Interviewer: The target is a DUF6972 domain-containing protein from Cyanophyceae, possibly just one domain of it: MQRLLQREGFVHVFNDEATMLRVAQAIIENGEFTGIIRNNERYGLYFASAIGYRIDINGSQIPLHYGEIKVTGDKYHVIPRTRPSQ

The starting nanobody, numbered sequentially along the chain, is: QVQLQESGGGLVQPGGSLRLSCAASGRTDGPFSMSWFRQAPGKEREFVATARVSGGRTFYADSVQGRFTVSRDNAKNTVYLQMNSLKPEDTAVYYCAILMLYGGGRANRYWGQGTQVTVSS

Co-folded model of the target and the binder:
């Protein structure tokens, strides 16, 4: 987390683990395909309530309403975002 | 543990149509999606279309949007690709794939052996 702040100037975090798990399940059930780059399929879904926050190095927070699963090889990761990744 | 068999490929003239089928057998409990990819000679395998198992949603590569239609028969674990208005650029080996997502961030993908589609005068 701190390493990403130094590289990117911000981090994206879920509200908590329970939210992350709920978001993952919702995407598995209802997520929309948004693209594939070199075998990395992406699926996502918008949520009415914030599922997490973007936190910059100054501590400022922006609410995140988009959840995304990225499938890579034999794994997937769930990431909170503002919108589908490009 | 999962076997995929494509069929329906062949030689067709430009503007023609083909329907591909992909039958899945073995342990296919709860696939996340069933998809079509293709690979032309000298090129990387590329995405063509996908059907989500849940909700029946479909998605297409820009190059086939409006010409190809993917559908599923849930009772038979079979996915279809209806290809209309075929162009020489659609010539490729077409592969079926199943994606399974599990709890804990785990995924599996299974591939068929492919079926040749050739669009030529």
């Amino acid at each position: 987390m701190q390493r990403l702040l130094q590289r990117e100037g911000f981090v994206h975090v879920f509200n908590d683990e329970a939210t992350m798990l709920r978001v993952a399940q919702a995407i598995i059930e209802n997520g929309e395909f948004t693209g594939i780059i070199r075998n990395n399929e992406r699926y996502g879904l918008y949520f009415a309530s914030a599922i997490g926050y973007r936190i910059d190095i100054n501590g400022s927070q922006i609410p995140l309403h988009y959840g995304e699963i990225k499938v890579t090889g034999d794994k997937y990761h769930v990431i909170p975002r503002t919108r589908p990744s490009q | 543990q999962v076997q995929l068999q494509e069929s329906g490929g062949g030689l067709v003239q430009p503007g023609g149509s083909l329907r591909l089928s992909c039958a899945a057998s073995g342990r296919t409990d709860g696939p996340f999606s069933m998809s079509w990819f293709r690979q032309a000679p000298g090129k990387e395998r590329e995405f063509v279309a996908t059907a989500r198992v849940s909700g029946g949603r479909t998605f297409y590569a820009d190059s086939v949007q409006g010409r190809f239609t993917v559908s599923r028969d849930n009772a038979k674990n079979t996915v279809y690709l209806q290809m209309n208005s075929l162009k020489p650029e659609d010539t490729a080996v077409y592969y079926c794939a199943i994606l399974m997502l599990y709890g804990g961030g785990r995924a599996n993908r299974y591939w068929g052996q492919g079926t040749q589609v050739t669009v030529s005068s």

Designer: All structures and binding effects here come from computed models of the complex, not from measurements.

Interviewer: The first round changes the binder's serine 33 to arginine, in CDR1. The serine only grazes the target's Tyr43. What happens?

Designer: Predicted affinity is higher, and this becomes the running best. Arg33 hydrogen bonds to the target backbone at Ile27, Ile28 and Gly31, and lies against Ile28 and Tyr43. A helix ends here, and arginine probably suits its exposed carbonyls. The pose also shifts, bringing the binder's Pro31 onto the helix while its Phe32 and Phe37 lose contacts.

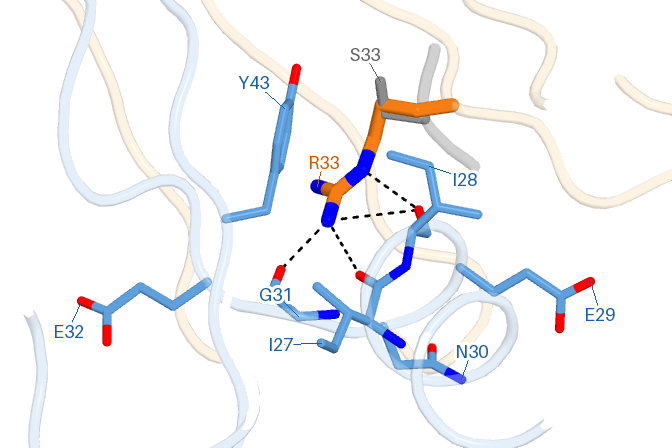
Serine 33 to arginine near target Ile27, Ile28, Gly31 and Tyr43, with the old side chain gray and overlaid on the new pose, the new one orange and the target blue. Dashes in these pictures mark polar contacts in a single prediction; only those that persist from model to model count as bonds in the text.

Interviewer: Next come proline 31 to glutamate and, in CDR3, leucine 101 to glycine. The proline rests on target Gln25 and Ile28, the leucine on Ile28 and Tyr76.

Designer: The pair is predicted to bind much worse and is dropped. Glu31 sits against the target's Glu29, and Gly101 hardly reaches the helix. Like charges meeting and lost hydrophobic packing are both plausible causes, but this round cannot separate them.

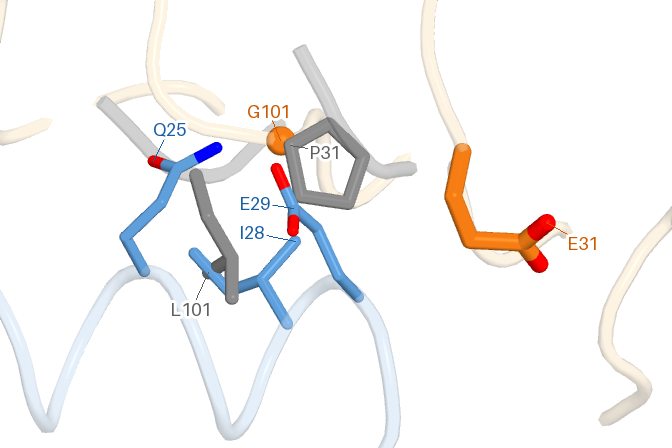
Proline 31 to glutamate and leucine 101 to glycine, with target Gln25, Ile28 and Glu29.

Interviewer: What about valine 53 to lysine with alanine 107 to glycine? In CDR2, the valine touches target Glu29 and makes backbone hydrogen bonds to it and Asn30. In CDR3, the alanine pairs its backbone with target Asp74.

Designer: Predicted binding is improved, so both swaps join the running best. Lys53 keeps the backbone bond to Glu29 and adds a salt bridge with it. Gly107 only brushes target Lys75 and Tyr76, while the binder's Leu99 gains packing on Ile28 and Tyr76. The charge pairing is an attractive explanation, but a more flexible CDR3 could also contribute.

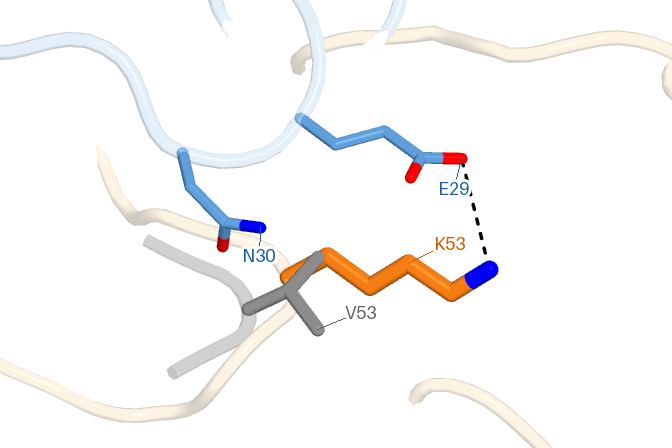
Valine 53 to lysine, beside target Glu29 and Asn30.

Interviewer: Now proline 31 to alanine, alone. At this stage the proline contacts target Gln25 and Glu29.

Designer: Predicted binding is essentially unchanged, and the proline stays. Alanine touches the same residues, so the ring itself seems dispensable.

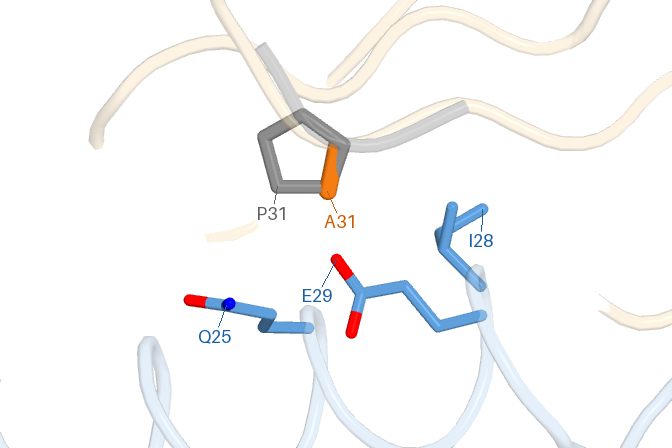
Proline 31 to alanine, with target Gln25, Ile28 and Glu29.

Interviewer: And leucine 99 to tryptophan? This CDR3 leucine nestles among target Ile28, Tyr43, Val71 and Tyr76.

Designer: Predicted affinity decreases sharply, so leucine remains. Tryptophan keeps those neighbors and reaches Ile69 too, so the contacts alone don't explain the drop. The large, rigid ring may fit poorly in a hydrophobic patch that leucine already fills.

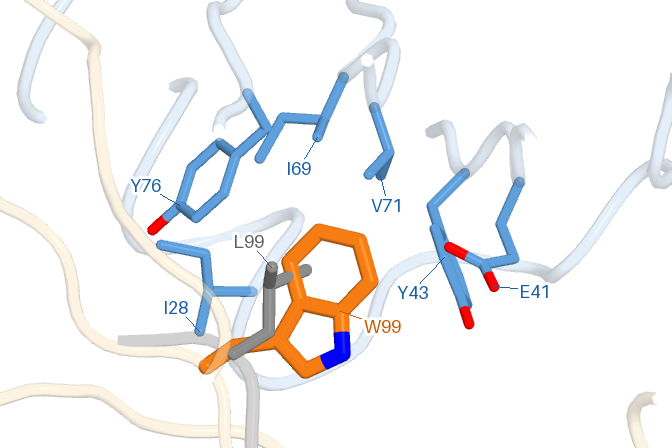
Leucine 99 to tryptophan, among target Ile28, Tyr43, Ile69, Val71 and Tyr76.

Interviewer: The next swap is arginine 33 to glycine. The arginine bonds to the target backbone at Ile27, Ile28 and Gly31 and leans on Ile28 and Tyr43.

Designer: Predicted affinity is far lower, and the swap is discarded. Glycine makes no stable contact. The binder's Phe32 moves onto Ile28 and Tyr43 and its Arg52 bonds to Gly31, but these apparently cannot replace what Arg33 supplies.

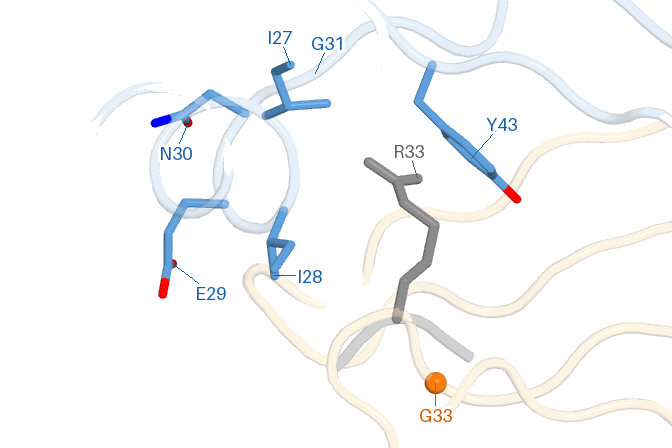
Arginine 33 to glycine, with target Ile27, Ile28, Gly31 and Tyr43.

Interviewer: How about glycine 104 to serine, in CDR3? The glycine just skims target Met20 and Leu21.

Designer: Predicted affinity stays about level, and the running best stands. Serine skims the same residues, suggesting a position at the rim where a small polar group has little to do.

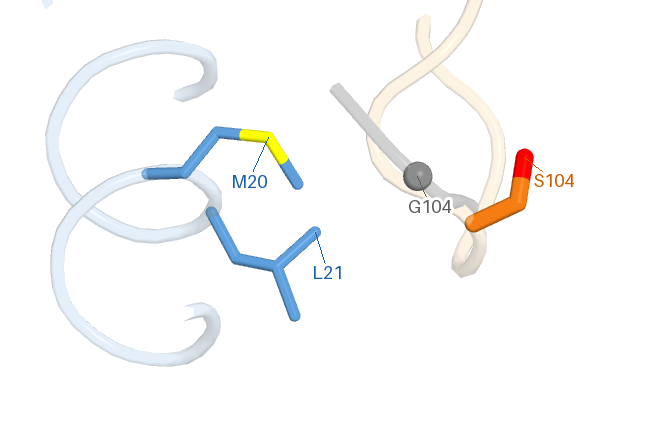
Glycine 104 to serine, near target Met20 and Leu21.

Interviewer: Then threonine 50 to tryptophan, in CDR2, where the threonine lightly touches target Phe33 and Tyr43.

Designer: That is predicted to bind worse and isn't kept. Trp50 settles against target Asn30, while the binder's Arg33, Lys53 and Ser54 lose hydrogen bonds to Ile28, Glu29 and Asn30, respectively. The bulk probably disturbs the fit around the helix end.

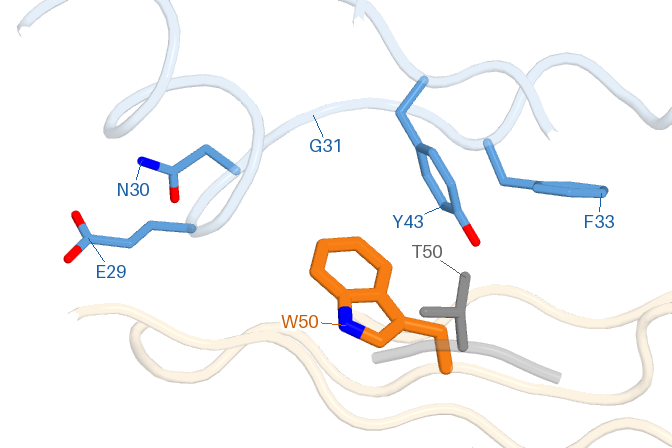
Threonine 50 to tryptophan, with target Asn30, Phe33 and Tyr43.

Interviewer: What does arginine 33 to valine do? The arginine both bonds to the helix end and packs against target Ile28 and Tyr43.

Designer: Predicted binding is greatly reduced, so arginine stays. Valine preserves the packing, but its side chain cannot donate hydrogen bonds, and the binder's Lys53 loses its hold on Glu29. The binder's Arg52 picks up bonds to Ile28 and Gly31, seemingly without compensating. Hydrophobic contact alone looks insufficient here.

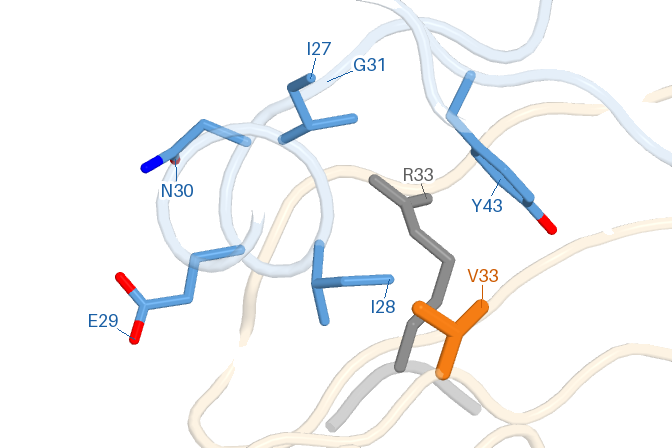
Arginine 33 to valine, with target Ile28, Glu29, Gly31 and Tyr43.

Interviewer: Next is threonine 50 to tyrosine, again replacing a light contact with target Phe33 and Tyr43.

Designer: Predicted affinity is much lower, and threonine is retained. Tyr50 hydrogen bonds to the backbone of target Glu29, but the binder's Phe59 leaves target Phe33, and its Arg109 loses a salt bridge with Asp74. As with tryptophan, a large ring here seems to cost contacts elsewhere.

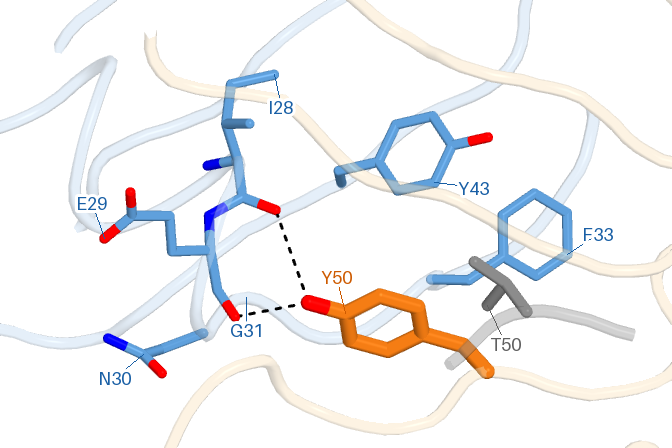
Threonine 50 to tyrosine, with target Glu29, Phe33 and Tyr43.

Interviewer: And arginine 57 to tyrosine? In the running best, this CDR2 arginine has only a faint contact with target Glu32.

Designer: Predicted binding is about the same, so the swap isn't adopted. Tyrosine finds no lasting partner. Arg57 forms a salt bridge with Glu32 in the starting design, but appears to contribute little in the present pose.

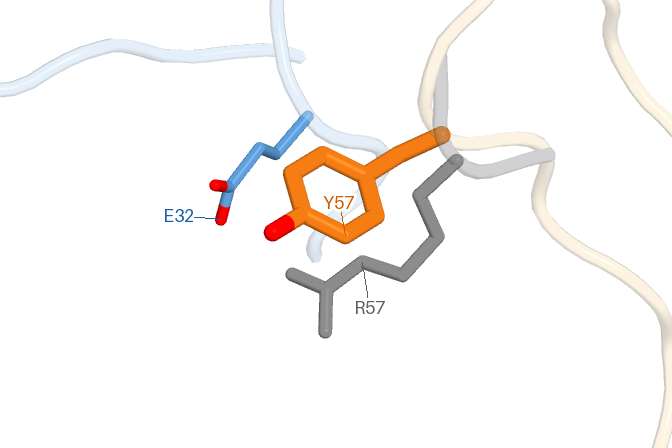
Arginine 57 to tyrosine, near target Glu32.

Interviewer: Consider arginine 33 to phenylalanine, replacing the side chain that bonds to the helix end and covers target Ile28 and Tyr43.

Designer: Predicted affinity decreases steeply, and the running best is left as it is. The ring touches only Tyr43, and the binder's Lys53 loses its backbone bond and packing with Glu29. Serine, glycine, valine and phenylalanine all trail arginine, which suggests the site needs reach and hydrogen bond donors together.

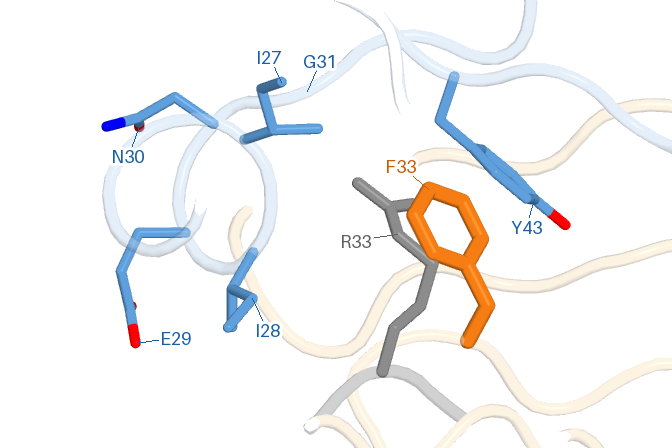
Arginine 33 to phenylalanine, with target Ile28, Glu29, Gly31 and Tyr43.

Interviewer: Now leucine 99 to glycine with glycine 104 to glutamate. The leucine sits among target Ile28, Tyr43, Val71 and Tyr76, and the glycine grazes Met20 and Leu21.

Designer: This design is predicted to bind far worse, and neither swap is kept. The model cannot place the binder reliably, so there are no new contacts to read. Emptying the hydrophobic patch is a likely cause, though the added charge could matter too.

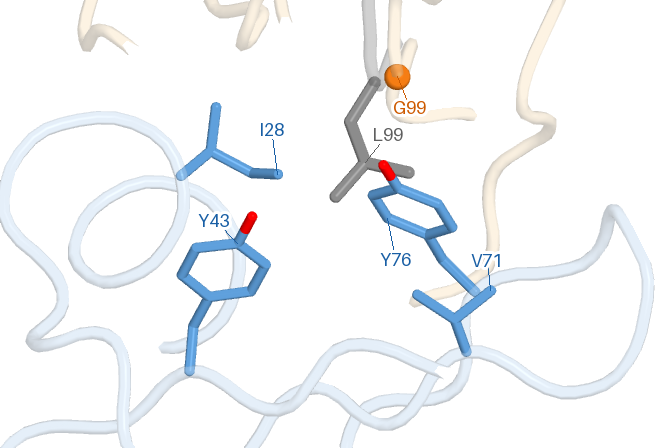
Leucine 99 to glycine, with target Ile28, Tyr43, Val71 and Tyr76.

Interviewer: What about arginine 106 to tryptophan, in CDR3? The arginine makes marginal contact with target Tyr76.

Designer: There is no real change in predicted affinity, so arginine remains. Trp106 lies against target His77, while the binder's Arg109 loses a hydrogen bond to the backbone of Gly73. The gain and loss may offset each other, or both may be minor.

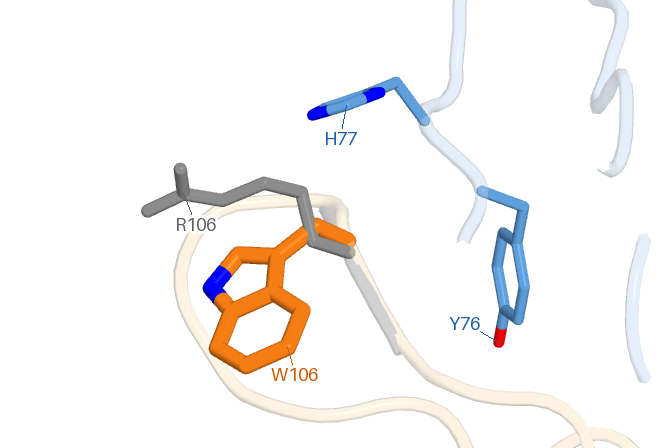
Arginine 106 to tryptophan, beside target Tyr76 and His77.

Interviewer: Then glycine 104 to asparagine, at the spot that skims target Met20 and Leu21.

Designer: Predicted binding is effectively unchanged, and glycine stays. Asparagine, like serine, scarcely engages those residues, so the position seems to tolerate modest neutral side chains without benefiting.

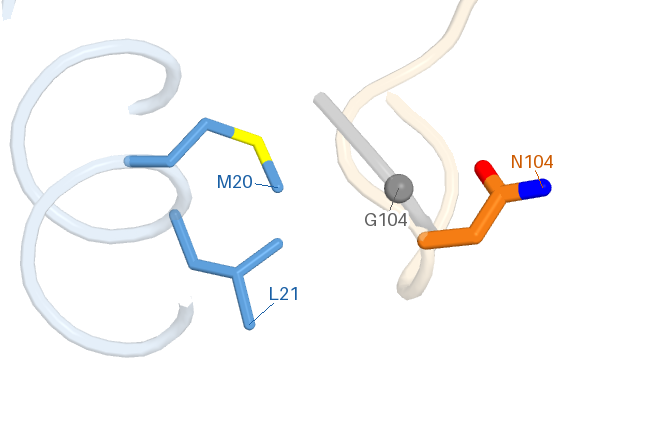
Glycine 104 to asparagine, near target Met20 and Leu21.

Interviewer: And methionine 100 to proline? This CDR3 methionine hydrogen bonds through its backbone to target Tyr76.

Designer: Predicted affinity increases, making this the running best. Proline keeps that bond, which its carbonyl can still accept. Elsewhere, the binder's Glu44 gains a salt bridge with target Arg38 and its Thr50 meets Tyr43, while its Phe59 leaves Glu32. Proline may stiffen the loop beside Leu99 in a useful shape, though the contacts don't establish that.

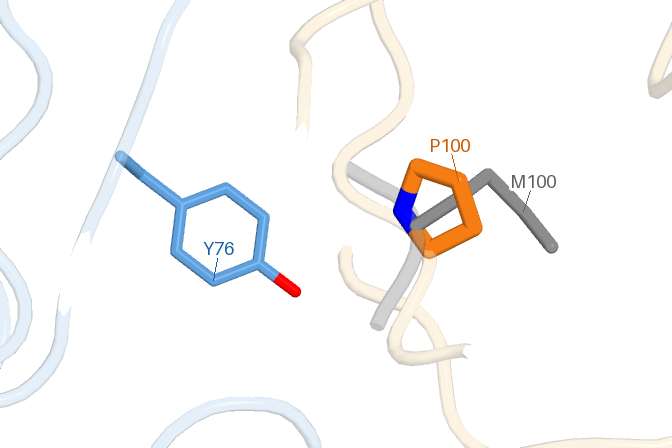
Methionine 100 to proline, beside target Tyr76.

Interviewer: Which design comes out best overall?

Designer: The one combining serine 33 to arginine, valine 53 to lysine, methionine 100 to proline and alanine 107 to glycine. It is predicted to bind far better than the start, with a confidently modelled interface: QVQLQESGGGLVQPGGSLRLSCAASGRTDGPFRMSWFRQAPGKEREFVATARKSGGRTFYADSVQGRFTVSRDNAKNTVYLQMNSLKPEDTAVYYCAILPLYGGGRGNRYWGQGTQVTVSS

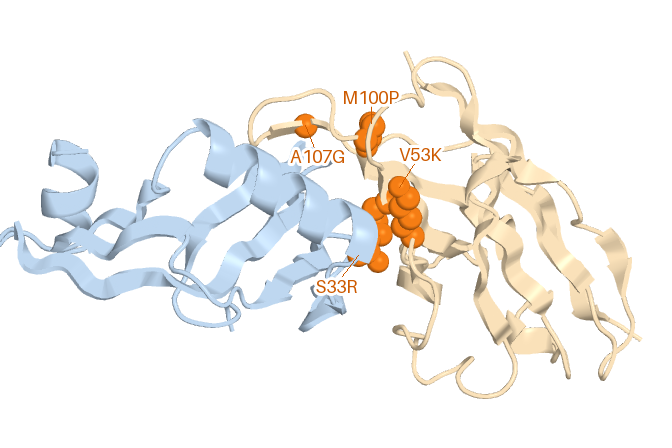
The final complex, with the target pale blue, the binder pale orange and the side chains that differ from the start as orange spheres.

Interviewer: So what does this target want from a binder?

Designer: The predictions favor arginine at binder position 33, bonding to the backbone at the target's helix end, and a medium-sized hydrophobic residue, leucine, at 99, among target Ile28, Tyr43, Val71 and Tyr76. They favor proline at 100, and lysine at 53 facing target Glu29, although the lysine is only tried together with Gly107.

In the final model, CDR3 also pairs its backbone with target Tyr76 and Val78, the binder's Arg109 forms salt bridges with Glu41 and Asp74, and its Phe47 and Phe59 cover target Phe33, though no swap tests the arginine or either phenylalanine. Binder positions 31, 57, 104 and 106 tolerate the single swaps tried.

The predictions argue against replacing Arg33 and against large rings at 50 or 99. Less certainly, since the evidence comes from paired swaps, they disfavor cutting Leu99 or Leu101 back to glycine and placing an acidic side chain beside target Glu29.